# A minibinder on the strand edge of a DUF1642 domain

The design starts as a 75-residue minibinder that pairs one of its strands with a strand of a DUF1642 domain-containing protein from Prevotellaceae.

Target sequence: MDRNQAKEFYPFLQAFAEGKIIETRRKPTADNNGVTKDGWFEFNDWTEMKELEYWVNVDYRIKPGAKYRPFKDAEECWQEMLKHQPFGWVKFKDTESGYYMITIIAINVVGLNDTPFSYERVFDDYSFADGTPFGIKVE

Starting binder: MSEELEKKLEKLYELAKEFAKLIDEIEDPDDLSDEAIEAFKKITEAFKELNKDNNFNVIVYIRKGEVEIVLKEKR

In silico complex, binder last:
């Protein structure tokens, strides 16, 4: 491992020592080009490297955490809403458009403008107006 | 507060109590009865009247058969 390789690898070594999961996959330019005898290979499939090793033909990543889940009920939703500005608004996920006012929060129902939704549907399609997911952080 | 605002809040509260009864046994909004959907629409109409000229957000909070109407100043 030369100095440039060490600079690129150091963040993964640090994350691993901190208890994070490191995933690897073979690079598309690796030998055999990832093709099996059956004519397919999962180049994009990330797998956990439980004992971290440096391999030259491998991409590394810190496993993306499941950062958020839908609210289970109105209490979780209410407590999280208090942390976000502007209060009581959601928008289309990953946009600056489609702003909807939260009208009702109940055990299995959240009202956006004049339409009832499940917490799961709002989690999937909307975010708080500040861009934060409409859900609970799971870490 | 004004008598008019107080009457609108009382109306919203009564509509929310009706809705709360209709959803008490529902696990999925897709299973809402026509009656529950109609009650929901009445709540949103009352909600629009409250929010059109007032300096606060109004949210109907329903938990385990209890209704709370929460007023939060607009920011």
């Amino acid at each position: 491992m030369d100095r440039n390789q060490a600079k690129e690898f150091y963040p993964f070594l640090q994350a691993f020592a901190e208890g994070k999961i490191i995933e690897t996959r073979r690079k598309p330019t690796a030998d055999n080009n990832g093709v099996t005898k059956d004519g397919w290979f999962e180049f994009n499939d990330w797998t956990e490297m439980k004992e971290l090793e440096y391999w030259v033909n491998v991409d590394y990543r810190i496993k993306p955490g499941a950062k958020y889940r839908p609210f289970k009920d109105a209490e979780e939703c209410w407590q999280e809403m208090l942390k976000h500005q502007p209060f009581g608004w959601v928008k289309f996920k990953d946009t600056e458009s489609g702003y909807y006012m939260i009208t009702i929060i109940a055990i299995n129902v959240v009202g956006l403008n004049d339409t009832p939704f499940s917490y799961e549907r709002v989690f999937d399609d909307y975010s708080f107006a500040d861009g934060t997911p409409f859900g609970i952080k799971v870490e | 507060m004004s008598e008019e605002l107080e009457k609108k809040l009382e109306k919203l509260y009564e509509l929310a109590k009706e809705f709360a009864k209709l959803i008490d046994e529902i696990e999925d909004p897709d299973d809402l009865s026509d009656e529950a959907i109609e009650a929901f629409k009445k709540i949103t109409e009352a909600f629009k009247e409250l929010n059109k000229d007032n300096n606060f957000n109004v949210i109907v909070y329903i938990r385990k058969g209890e209704v709370e109407i929460v007023l939060k100043e607009k920011r």

Binder V60 and I62 make backbone hydrogen bonds to target T103 and I105. On one side of this pairing, the binder's helices gather around target I104, and its loop residues P29 and L32 reach the target's P116–S118 stretch. On the other, the binder's strands face target W78 and F87.

Every structure here is computed and every outcome is inferred from those models, with nothing measured. Each mutant is compared with the reference, the best design up to that point.

## The binder's helices and loops

The first swap is F19R, in helix 1, where the phenylalanine rests against target I104. It is predicted to diminish binding. The mutant has no reliable docked position, probably because a charged side chain suits this hydrophobic spot poorly.

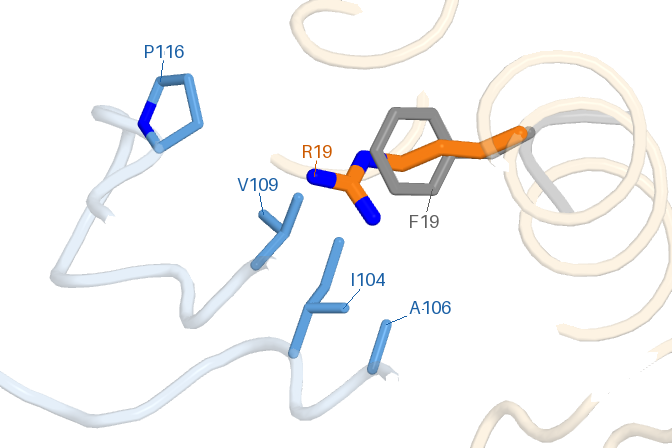
F19R laid onto the reference pose near target I104, A106, V109 and P116, with the old side chain gray, the new one orange and target residues blue. Dashes in these pictures mark polar contacts in a single prediction; the discussion ignores those that don't recur across predictions.

R75Y changes the binder's C-terminal residue, which only grazes target Q85. Predicted binding is essentially unchanged. The tyrosine finds no lasting partner, as might be expected at a peripheral position.

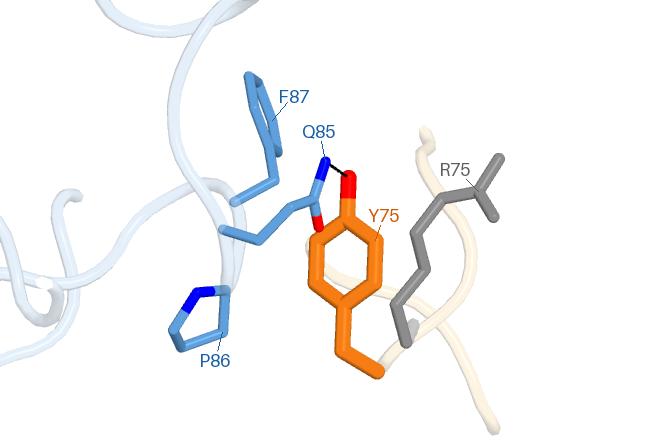
R75Y beside target Q85, P86 and F87.

P29M and T44Y come together, replacing a proline that lies against target F117 and S118 and a threonine that meets target D114. The pair is predicted to diminish binding, and the binder can no longer be placed with confidence. A loosened loop or an oversized tyrosine could be responsible.

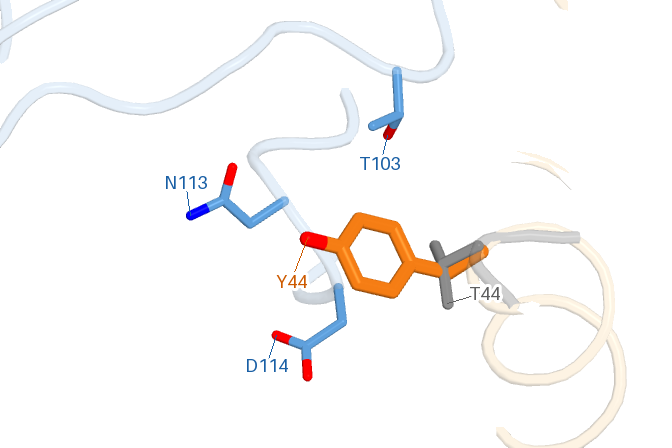
T44Y laid onto the reference pose near target T103, N113 and D114.

I43V trims a helix 2 residue that touches target I104. Predicted binding stays about level. Valine still reaches I104, so the extra carbon seems dispensable. The starting design remains the reference.

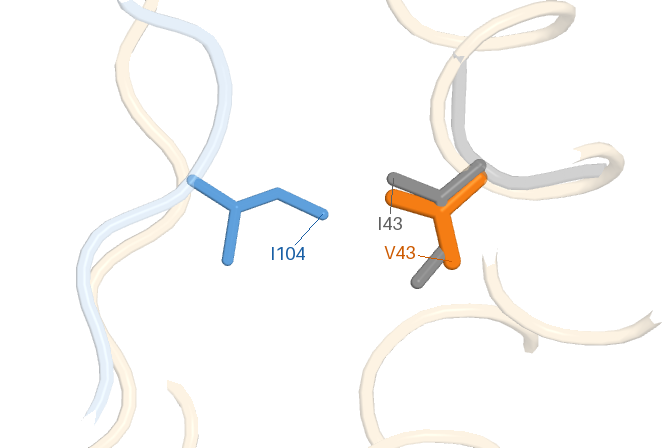
I43V beside target I104.

## The strands facing target W78 and F87

The next mutant combines Y61L with R75Q. The tyrosine touches target A74, W78 and I105 and hydrogen-bonds to target E75, while the arginine skims target Q85. Together the swaps are predicted to boost binding, and both enter the reference. Leucine keeps W78 and I105, binder I59 now meets W78, and binder R63 meets E75. The glutamine has no stable contact, so a better fit around the leucine is the likelier cause, though neither swap is tested alone.

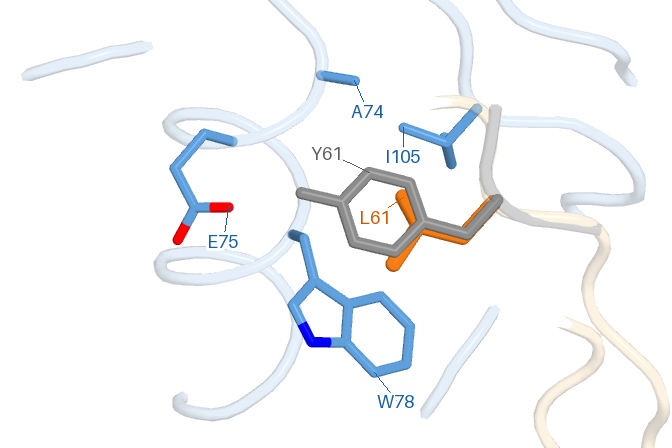
Y61L among target A74, E75, W78 and I105.

I59T puts a small polar residue where isoleucine touches target W78 and F87. Binding is predicted to change little, so the swap is not kept. Threonine holds W78 and gives up F87, a contact that apparently matters little.

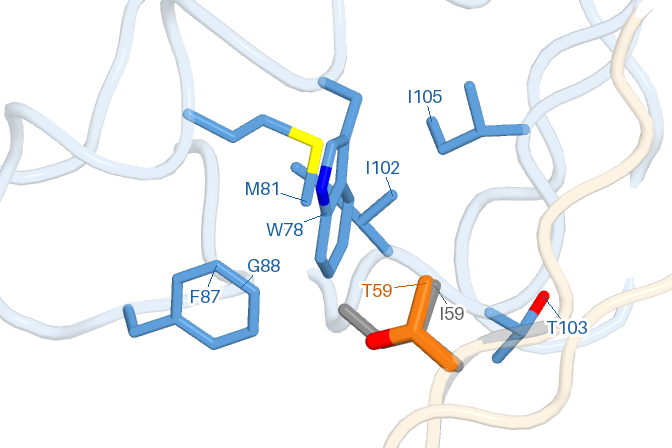
I59T with target W78, M81, F87, I102 and their neighbors.

I26V and V70K alter a residue whose backbone hydrogen-bonds to target N108 and one that leans on target W78. The prediction is again neutral, and neither is adopted. The backbone bond survives, and lysine still touches W78, plausibly through its hydrocarbon stem.

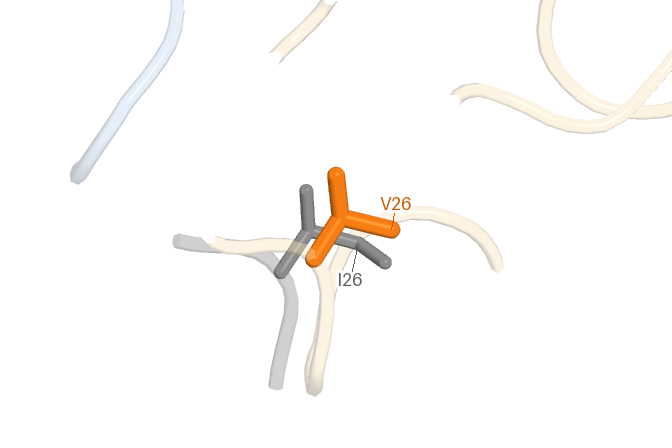
I26V, with no target residue close enough to be drawn.

N57Q lengthens a side chain that, in the current reference, only brushes target F87 and W89. This swap is predicted to boost binding and is carried forward. Glutamine lies against F87 and hydrogen-bonds to its backbone, suggesting that one more methylene brings the amide within comfortable reach.

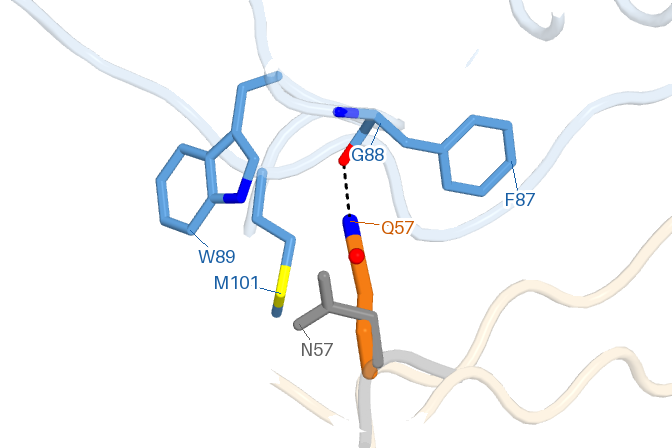
N57Q near target F87, G88, W89 and M101.

I62Y replaces a residue that pairs with the backbone of target I105 and touches target A106. The model has it diminishing binding. The pairing holds and tyrosine also reaches target I107, but binder I43 loses target I104. The larger ring may be wedging the helix away.

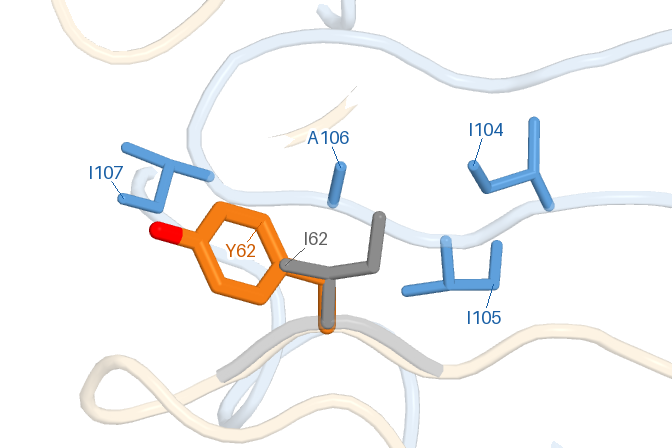
I62Y along target I104, I105, A106 and I107.

V70H changes the strand 2 valine lying against target W78. A boost in binding is predicted, and histidine joins the reference. It touches the same tryptophan, while binder P29 gains target V109 and binder K72 loses target F87. Ring-to-ring packing may be favorable, though the contacts alone don't establish that.

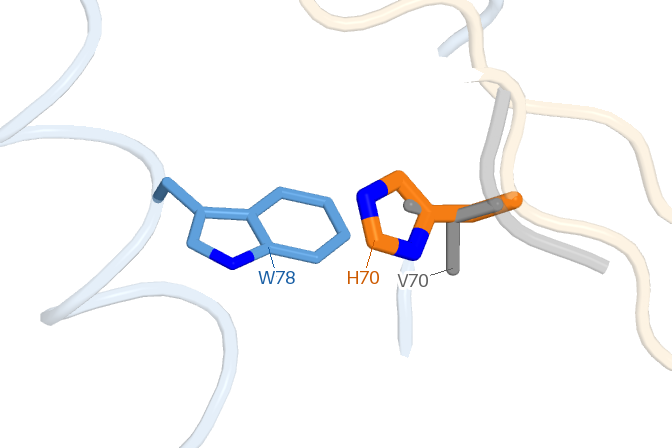
V70H beside target W78.

## The helical face over target T103, I104 and D114

F40M alters a helix 2 phenylalanine nestled among target I104, G111, D114, T115 and P116. It is predicted to diminish binding, although methionine touches all the same residues and new hydrogen bonds appear elsewhere. A flexible chain probably fills this hollow less well than a flat, rigid ring.

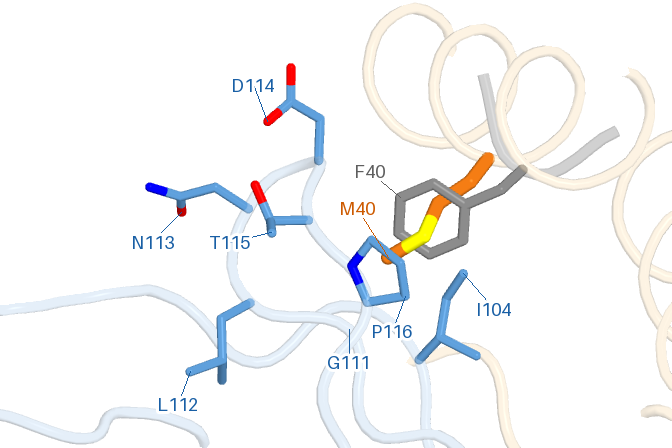
F40M with target I104 and the G111–P116 segment.

N51E adds a charge at a position with no regular target partner. This too is predicted to diminish binding. Glutamate just reaches target M101, and binder P29 slips off target V109, but these small shifts offer no clear explanation.

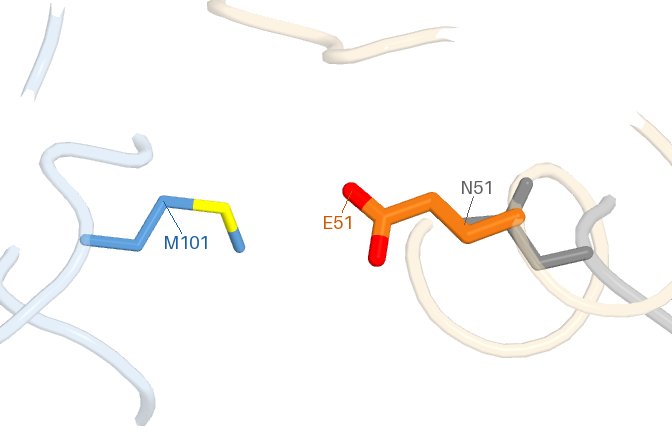
N51E near target M101.

The following mutant pairs N51E with F47N, removing a ring that rests on target T103. The combination is predicted to boost binding, and both swaps are retained. Asparagine hydrogen-bonds to the T103 backbone, while glutamate again only skims M101. Since N51E alone is unfavorable on the same reference, the gain probably comes from F47N, by itself or in concert with the glutamate. An amide can satisfy a backbone group that a phenyl ring merely covers.

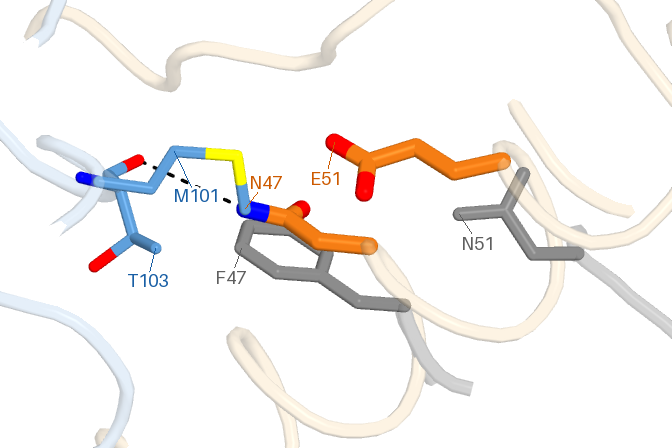
F47N and N51E near target M101 and T103.

F19I and I23L both fall in helix 1. At this stage the phenylalanine lightly touches target I104 and V109, and the isoleucine target A106 and I107. The pair is predicted to diminish binding sharply. I19 has no consistent target contact and L23 settles against V109, while binder I26 loses its backbone bond to target N108 and binder P29 leaves V109 and P116. Repacking the helix seems to displace the adjoining loop, though either swap could be the cause.

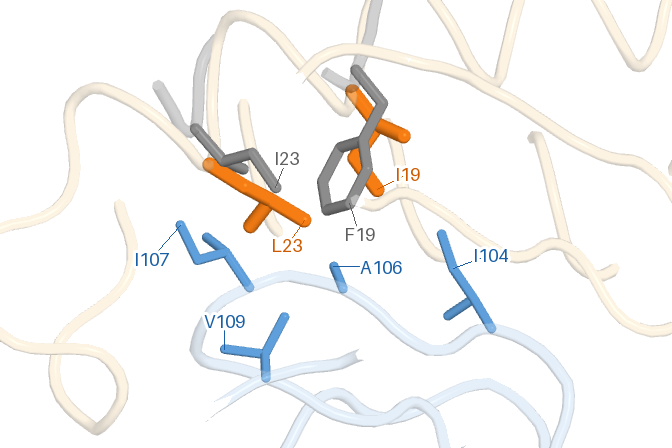
F19I and I23L near target I104, A106, I107 and V109.

L32H and F40Y change the leucine against target P116 and the ring in the neighboring hollow. They are predicted to diminish binding. Histidine hydrogen-bonds to the P116 backbone, and tyrosine to target T103 and the backbone of L112 and N113. Yet binder I26 again loses N108, and binder P29 loses V109 and P116. The new bonds may not repay the cost of burying polar groups and shifting the loop.

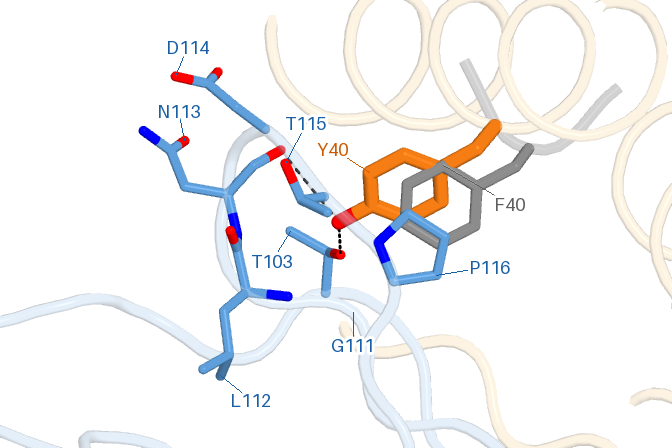
F40Y with target T103 and the G111–P116 segment.

## Around the edges of the paired strands

Q57N and H70A shorten two side chains, a glutamine now lying against target M101 and the histidine on target W78. Shortening both is predicted to diminish binding. Each smaller residue keeps its partner, so the contacts explain little, but the result agrees with the earlier gains from glutamine and histidine.

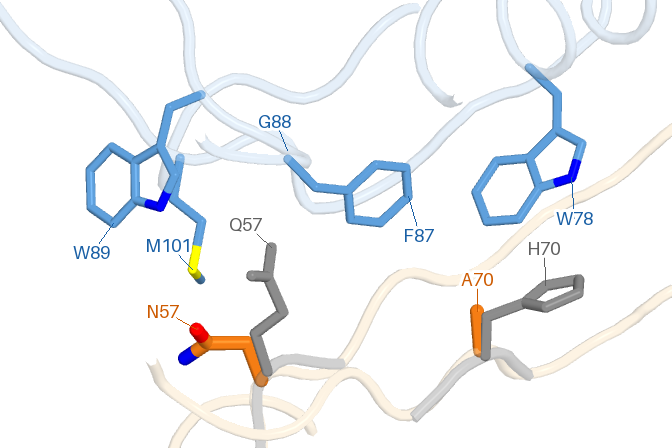
Q57N and H70A with target W78, F87, G88, W89 and M101.

T44S removes a methyl group from a threonine that touches and hydrogen-bonds to target D114. The predicted effect is to diminish binding. Serine keeps that bond and adds one to the target N113 backbone, while binder P29 loses target V109. The methyl may help by filling space or holding the hydroxyl in position.

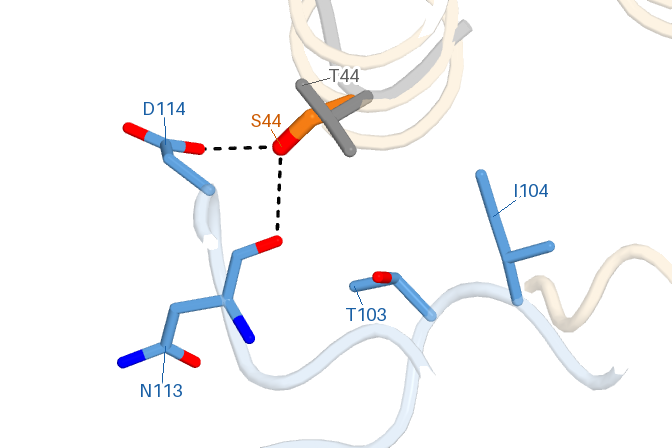
T44S near target T103, I104, N113 and D114.

R63T and K72L remove two positive charges, an arginine salt-bridged to target E75 and a lysine resting on target F87. The mutant is predicted to boost binding and becomes the reference. Threonine only grazes target A74 and E75, and leucine target W78, M81 and F87. Meanwhile binder I59 trades F87 for target M81 and I102, and binder Q57 hydrogen-bonds to the I102 backbone. The strands may seat more closely without the long charged chains, though the two swaps' contributions cannot be separated.

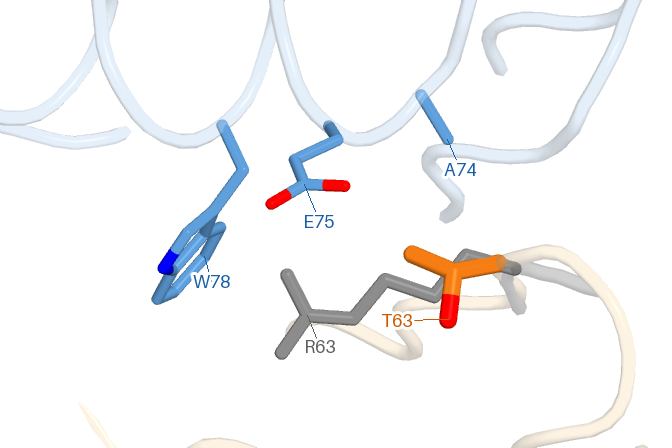
R63T near target A74, E75 and W78.

## The assembled interface

That mutant is the best design of the run. It carries F47N, N51E, N57Q, Y61L, R63T, V70H, K72L and R75Q. Its interface is modelled with confidence, and its predicted binding is far better than the starting design's.

Final binder: MSEELEKKLEKLYELAKEFAKLIDEIEDPDDLSDEAIEAFKKITEANKELEKDNNFQVIVLITKGEVEIHLLEKQ

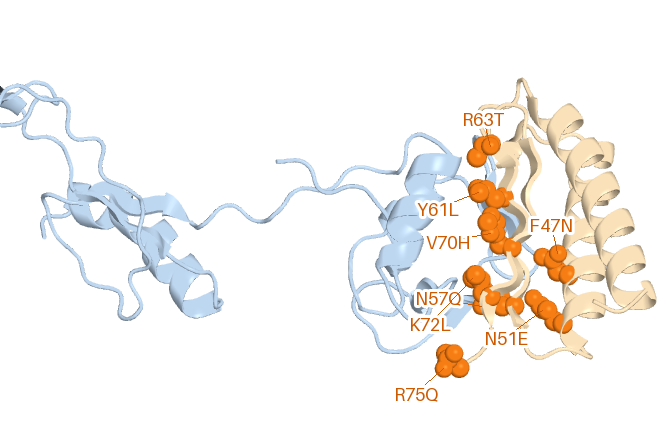
The final complex, with the target pale blue, the binder pale orange and side chains that differ from the start as orange spheres.

## What this target wants

The predictions favor a binder built on backbone pairing, with V60 and I62 against target T103 and I105. Around target W78, they favor leucine at binder position 61 and histidine at 70, with isoleucine or threonine at 59. Binder amides Q57 and N47 suit the target's available backbone groups, and the salt bridge to target E75 appears expendable.

On the helical side, the models prefer F40 in the hollow between target I104 and P116, isoleucine or valine at binder position 43, and T44 against target D114, which also forms a salt bridge with binder K48. They favor preserving F19 and I23, along with the binder loop that holds target N108 and P116–S118 through I26, P29 and L32.

The changes they disfavor are arginine at binder position 19, tyrosine at 62, methionine at 40, serine at 44, and glutamate at 51 without N47. Extra hydrogen bonds are no guarantee of a predicted gain, particularly when they come at the expense of that loop's contacts.